# Nanobody variants against a hemerythrin-like protein

The target is a hemerythrin-like domain-containing protein from Hyphomicrobiales.

Target sequence: MKRAHREKLQLCDALERIADALPSVDRLKCLGTANVLVPLLRNIHRYEETIIFPAYEAAVQGSNASVASIPRLRAEHIEDECFADEVTEILLAIGHGETVENAEAIGFMLRGFFESLRRHIAFEREHVLPLIGIPDPG

Starting nanobody, numbered sequentially along the chain: EVQLVESGGGQVETGGSLRLSCQASGSIDIFSDFAWFRQRPGKEREFVATIYRRFDLKTYGSSVKGRFTISRDNAKSTVYLQMNSLKPEDTAVYYCYAKRGGRESWGQGTQVTVSS

The predicted pose of the binder on its target:
């Protein structure tokens, strides 16, 4: 789990550097990020849904704690993957030299996306990982 | 299921303008990314413009930038392509396209003919 969070945070940092550089663009960085974004998220989300969430449910079932967080986290996985599809299409357009009309709007889109990922990770670190005994990343 | 219906095609002189409309039906109309493609005589279908659902971000093919503008009206479930400064090379069948996730839909196309 902490390797998965580290990879997602590294992706967020890469997206933030792209957003900070606008209207300047590094086409190769955009193409590289676009090619890994959705596969990485889907891979991590599958691992969480098949391994982490069942472990959390088992740990909570031995106590009076609620499992209400799991439906929220699943919904966020769906939204983040849909959002990642849109980010991927924009990054591919930039990387292939297509004209993109509004750099400011692209920046807002990228920041909305990577901040959503950071909030999702923070929630998992604070509320999910402590109950299943997985240490925070060192 | 989504259906896309194009309208607004026709004949126009070089330098003229046309506005194409694409009306969407079904569940895809509110949340889809929309695009226009065109197929010139004897050529493969080529990209013209895209409007994304978030922030109404737009991209254009290099041959139409500055002359064509894509827009959407969510209340009418309609996407527009405003085509200005038309050239004979813009003569084509124009197709509306919609996508959300892995689902794609195409319209049946509308003919645009630009005369010399």
């Amino acid at each position: 789990m902490k390797r998965a969070h580290r990879e997602k945070l590294q992706l967020c940092d890469a997206l933030e550097r792209i957003a900070d550089a606008l209207p300047s663009v590094d086409r190769l960085k955009c193409l590289g990020t676009a090619n890994v974004l959705v596969p990485l998220l889907r891979n991590i989300h599958r691992y969480e849904e098949t391994i982490i969430f069942p472990a959390y449910e088992a740990a909570v079932q031995g106590s009076n704690a609620s499992v209400a967080s799991i439906p929220r986290l699943r919904a966020e996985h769906i939204e983040d993957e849909c959002f990642a599809d849109e980010v991927t299409e924009i990054l591919l357009a930039i990387g292939h030299g297509e004209t993109v009309e509004n750099a400011e709007a692209i920046g807002f889109m990228l920041r909305g996306f990577f901040e959503s990922l950071r909030r999702h990770i923070a929630f998992e670190r604070e509320h999910v990982l402590p109950l299943i005994g997985i240490p925070d990343p060192g | 299921e989504v259906q896309l219906v194009e309208s607004g095609g026709g004949q126009v002189e070089t330098g003229g303008s046309l506005r194409l409309s694409c009306q969407a039906s079904g569940s895809i109309d509110i949340f889809s990314d929309f695009a226009w493609f065109r197929q010139r005589p004897g050529k493969e279908r080529e990209f013209v413009a895209t409007i994304y659902r978030r922030f109404d971000l737009k991209t254009y093919g290099s041959s139409v930038k500055g002359r064509f503008t894509i827009s959407r009206d969510n209340a009418k479930s309609t996407v527009y392509l405003q085509m200005n400064s038309l050239k004979p090379e813009d003569t084509a069948v124009y197709y509306c396209y919609a996508k959300r996730g892995g689902r794609e839909s195409w319209g049946q196309g509308t003919q645009v003919t630009v005369s010399s």

All structures and binding effects described here come from computation, and none has been measured.

## Y52→F, F55→L and L57→I

With these three swaps in the nanobody's CDR2 loop, the modelled interaction gets stronger. F52 rests against the target's E89 and I90 as tyrosine did, without the hydroxyl. L55 touches target A105 and M109, where phenylalanine touched F108 and M109. I57 keeps leucine's contacts with target I90, A105 and I106 and adds M109. Nearby, binder T59 gains a hydrogen bond to target E98, and binder Y60 settles against target E101.

The nonpolar side chains may now fit this largely hydrophobic helical surface better, though no single swap can take the credit. All three enter the running best.

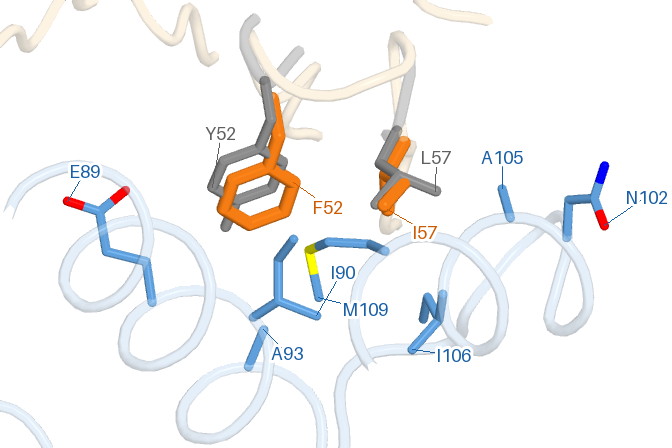
L57→I and Y52→F near target E89, I90, I106 and M109, with old side chains in gray, new ones in orange and target residues in blue. Here and below, any dashes link polar atoms that lie close in one sampled model; the description keeps to bonds found in a majority of the models.

## F52→L and R54→P

This pair is a large predicted loss, and the model finds no convincing placement for the nanobody. In the running best, binder R54 lies against target F83, E86 and M109 and forms a salt bridge with E86. Proline has neither the reach nor the charge for that job, and it constrains the backbone. Leucine meanwhile removes the ring that covers target E89 and I90. Either change could be responsible, and neither is kept.

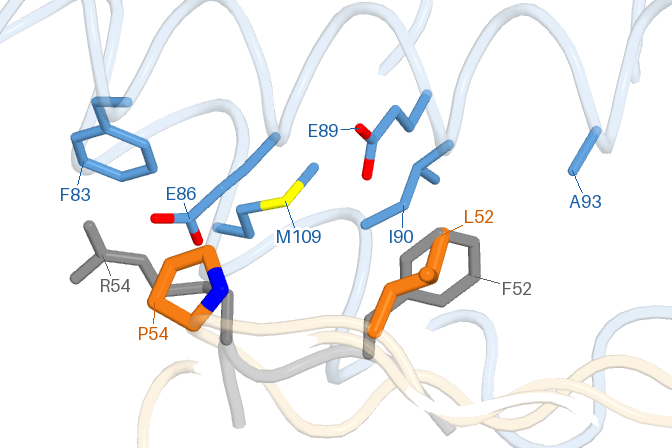
R54→P and F52→L, overlaid on the earlier design's pose, with target F83, E86, E89 and I90.

## D33→S and R100→K

The variant outperforms the running best in silico. Binder D33, in CDR1, holds a negative charge close to the target's negative E89. Serine replaces that repulsion with a hydrogen bond, and neighboring S32 gains one to E89 too. Binder R53 stops packing against target E86 but keeps its salt bridge.

Position 100, in the binder's CDR3, has no consistent target contact as arginine or lysine. Relief of the charge clash is therefore the likelier explanation, although the swaps are not tested apart. Both carry forward.

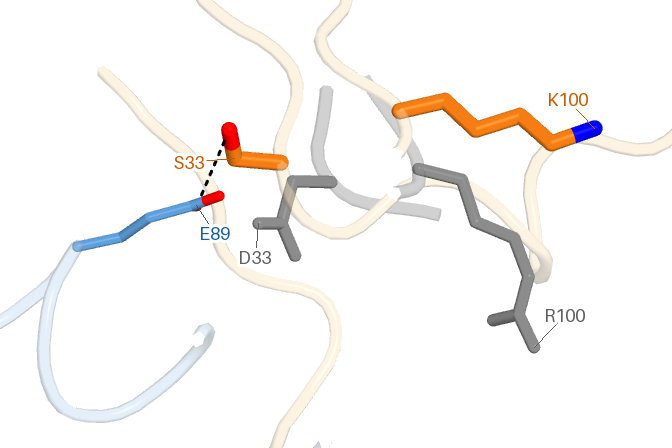
D33→S and R100→K, shown with target E89.

## R53→Y and T59→S

By the model, this variant is much less likely to bind, and it has no reliable pose. Tyrosine cannot reproduce the salt bridge from binder R53 to target E86. Serine keeps the hydroxyl with which binder T59 can hydrogen-bond to target E98, but lacks the methyl group that probably aids its packing against E98 and V100. Two separate footholds may thus be weakened at once. The running best stands.

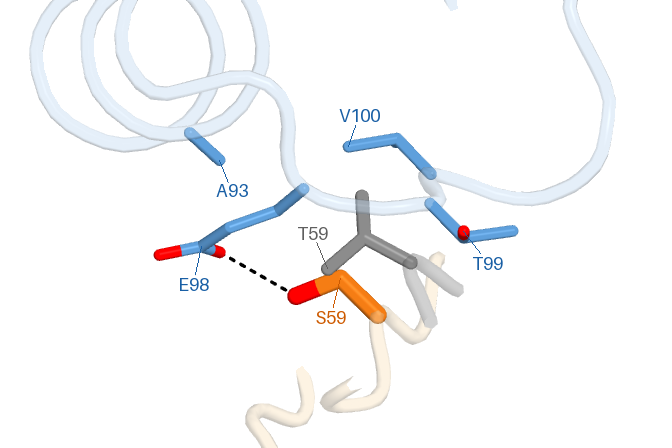
T59→S beside target A93, E98, T99 and V100.

## R54→M and K58→Y

These swaps are expected to hurt badly, and the predicted complex is too uncertain to interpret. Methionine can imitate the nonpolar stem of binder R54, but not its charge pairing with target E86. Binder K58 makes a backbone-to-backbone hydrogen bond with target E101 and also packs against it. Tyrosine could in principle keep that bond, but removes a positive charge beside an acidic residue. Both swaps are dropped.

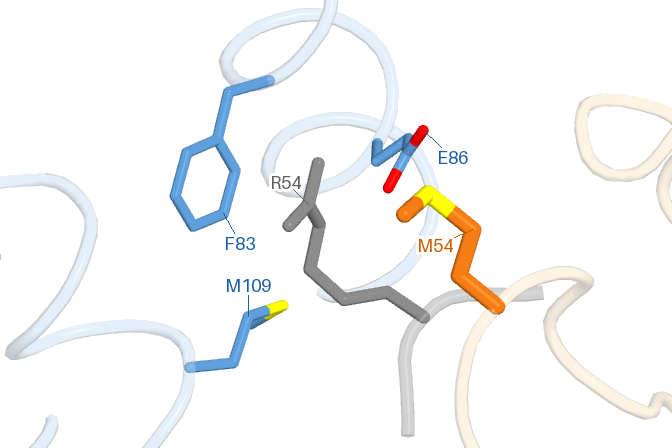
R54→M, overlaid on the earlier design's pose, with target F83, E86 and M109.

## S33→R and K99→F

The result is a steep predicted loss, with no dependable binding pose. An arginine near target E89 sounds attractive, but binder S33 already hydrogen-bonds to that glutamate, and a much longer side chain may not fit. Binder K99 only grazes E89, yet replacing it with phenylalanine removes a complementary charge and adds bulk in the same area. Crowding is one possible explanation. The running best is unchanged.

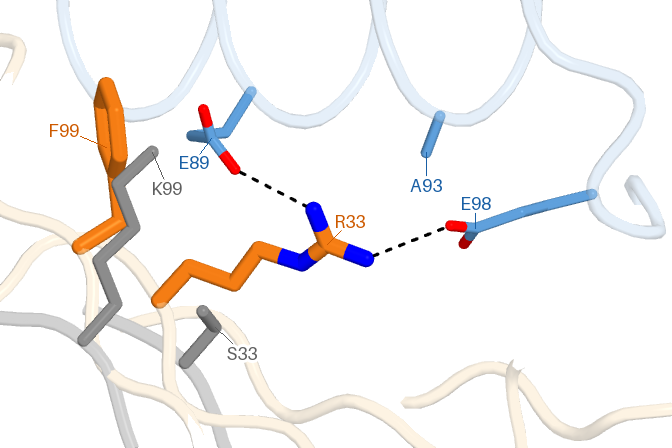
S33→R and K99→F near target E89, A93 and E98.

## D29→E and S32→T

This CDR1 pair gives a predicted gain. Binder T32 preserves serine's hydrogen bond to target E89 and adds packing against E86, plausibly through its extra methyl group. Binder position 29 makes no lasting target contact before or after. The contacts point toward threonine, without ruling out a contribution from E29, and both join the running best.

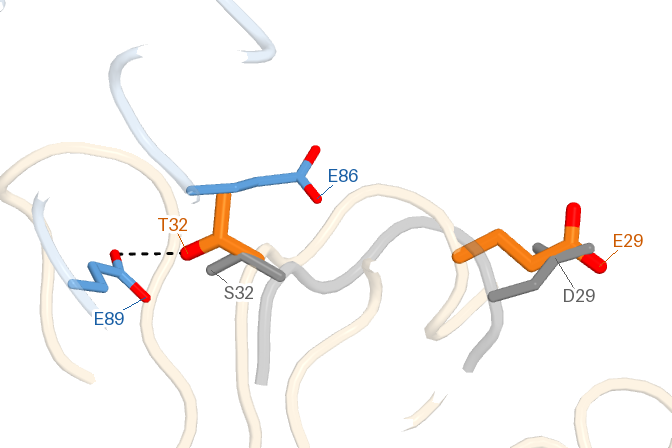
S32→T and D29→E, shown with target E86 and E89.

## F52→W and K99→N

The variant badly underperforms in silico and yields no trustworthy pose. Binder F52 sits against target E89 and I90, where tryptophan's larger double ring may be hard to accommodate. Binder K99 packs against E89 in the running best, and asparagine is both shorter and uncharged. The two effects cannot be separated, and neither swap survives.

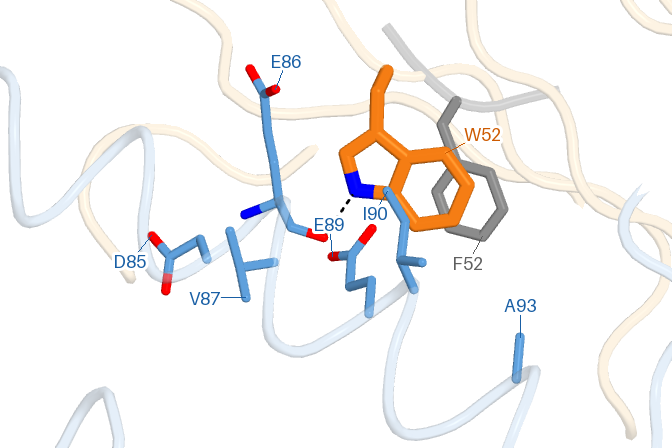
F52→W among target E86, E89, I90 and A93.

## R54→F and K58→N

Binding becomes far less likely, by the model, which cannot settle on a pose. Binder R54 now has a backbone-mediated hydrogen bond with target E86 as well as its salt bridge and packing. Phenylalanine might suit the target's F83 and M109, but offers E86 no countercharge. Asparagine also takes away the length and charge of binder K58 beside target E101. As with proline and methionine at 54, losing the arginine is a reasonable suspect, though never an isolated one. Both swaps are discarded.

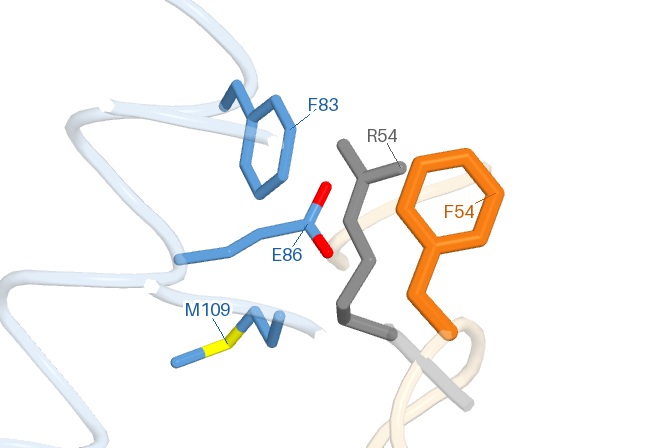
R54→F, overlaid on the earlier design's pose, with target F83, E86 and M109.

## R53→N and T59→F

The modelled interaction gets much weaker. Binder N53 hardly reaches target E86, so the salt bridge disappears. Binder F59 spreads across target I90, A93, I94, E98, V100 and I106, but gives up threonine's hydrogen bond to E98. Binder F52 picks up contact with E86, while T32 loses its hydrogen bond to target E89.

The broader nonpolar contact apparently fails to compensate for the lost polar interactions: touching more of the target need not improve a design. The running best remains.

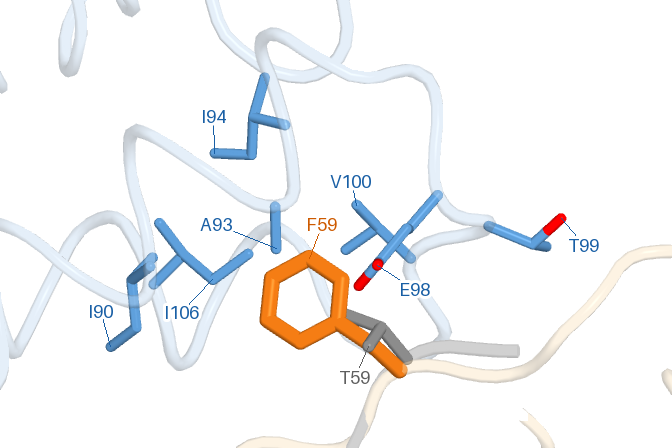
T59→F amid target I90, A93, I94, E98, V100 and I106.

## F34→L and R103→S

Together these swaps are expected to help. Neither binder position, 34 in CDR1 or 103 in CDR3, touches the target consistently before or after, so the contacts do not explain the gain. An indirect effect on loop shape is possible. Both become part of the running best.

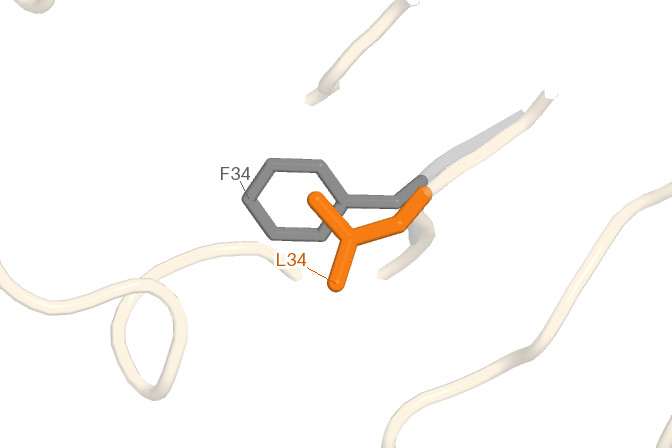
F34→L, with no target residue close enough to be drawn.

## R53→Q and L55→Q

A large predicted loss follows. Binder Q53 has no stable target contact where arginine paired with E86. Binder Q55 hydrogen-bonds to E86 and still touches target M109, but loses F108, which leucine contacts in the running best. Binder K99 gains a salt bridge to target E89, while T32 loses its bond to E89, F52 its contact with A93 and R54 its backbone-mediated bond with E86.

Neutral amides seem poor substitutes for a charge at one site and a hydrophobe at the other. Neither is retained.

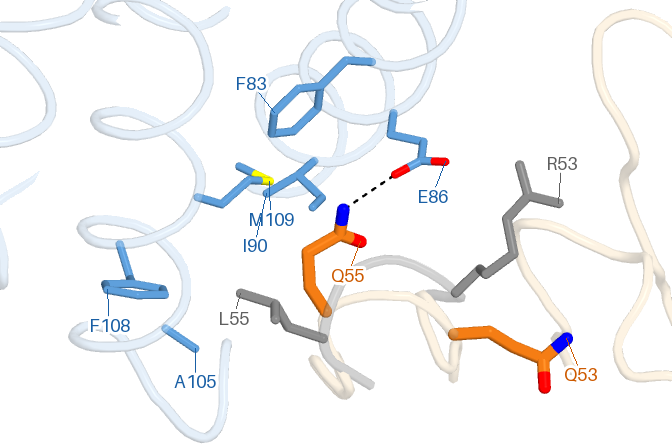
L55→Q and R53→Q near target E86, F108 and M109.

## F52→Y and R53→S

In silico, this variant falls far behind the running best. Binder S53 hydrogen-bonds to target E86 in place of the salt bridge. Binder Y52 keeps target E89 and I90 but trades A93 for E86. Binder K99 again forms a salt bridge with E89, yet T32 loses its bond to that residue, and R54 and T59 stop packing against target M109 and E98, respectively.

Tyrosine at 52 is compatible with the starting pose, so suspicion falls more on the loss of R53, which accompanies a large drop whenever it is tried. Both swaps are left behind.

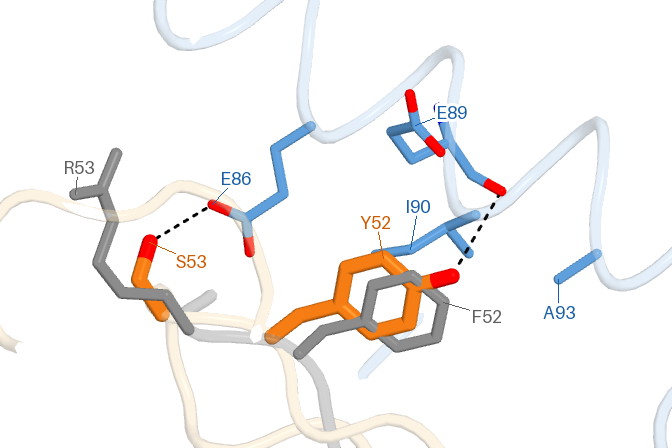
F52→Y and R53→S beside target E86, E89, I90 and A93.

## L55→T and T59→I

The model rates this variant much less likely to bind and cannot place it with confidence. Threonine is shorter and more polar than binder L55, which covers target F108 and M109. Isoleucine keeps the branched shape of binder T59 but has no hydroxyl to offer target E98. Each site plausibly receives the chemistry that would better suit the other. The running best holds.

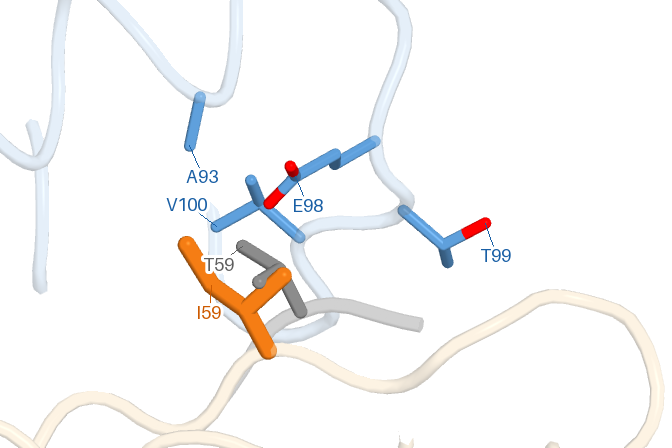
T59→I next to target A93, E98, T99 and V100.

## S33→L and F52→L

Here the modelled interaction weakens sharply. Binder L33 touches target E89 but cannot make serine's hydrogen bond, and T32 loses its bond to E89 as well. Binder L52 keeps target I90 and gains E86, while losing E89 and A93. New contacts from binder T32 to target C82 and from L55 to A105 come with lost packing of R54 on M109 and T59 on E98.

Surrounding the carboxylate of E89 with nonpolar groups while removing its hydrogen-bond partners is probably costly. These swaps are not adopted.

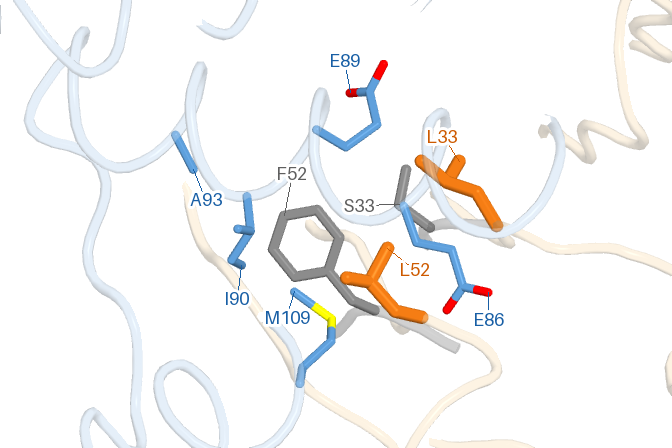
F52→L and S33→L near target E86, E89, I90 and A93.

## What this target wants from a binder

The overall best is the variant that adds F34→L and R103→S, and it also carries Y52→F, F55→L, L57→I, D33→S, R100→K, D29→E and S32→T. It far outperforms the start in silico, with a confidently predicted interface.

Final sequence: EVQLVESGGGQVETGGSLRLSCQASGSIEIFTSLAWFRQRPGKEREFVATIFRRLDIKTYGSSVKGRFTISRDNAKSTVYLQMNSLKPEDTAVYYCYAKKGGSESWGQGTQVTVSS

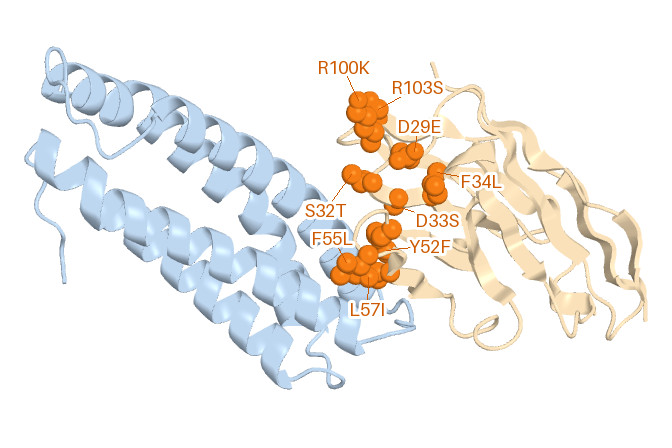
The final complex, with the target pale blue, the binder pale orange and side chains that differ from the start as orange spheres.

The predictions favor a binder that covers the target's hydrophobic helical patch and gives the surrounding glutamates suitable partners. CDR2 carries most of the interface. Binder F52 supplies a ring against target E89, I90 and A93, while the aliphatic L55 and I57 together cover I90, A105, I106, F108 and M109. Arginines at binder positions 53 and 54 pair with target E86, and the small hydroxyl side chains T32 and S33 hydrogen-bond to E89.

Along the target's E98–E101 loop, binder T59 combines a hydrogen bond with packing. Binder K58 and Y60 make backbone hydrogen bonds to target E101 and T99, respectively, with supporting contacts from framework residues F47 and K65.

Because every swap comes with at least one other, the cautions are inferences. The predictions argue against removing either CDR2 arginine, placing an acid or a bulky residue at binder position 33, or making position 55 polar. They also discourage leucine or tryptophan at 52 and replacing K58, T59 or K99. Extra contact area does not appear to make up for lost salt bridges and hydrogen bonds.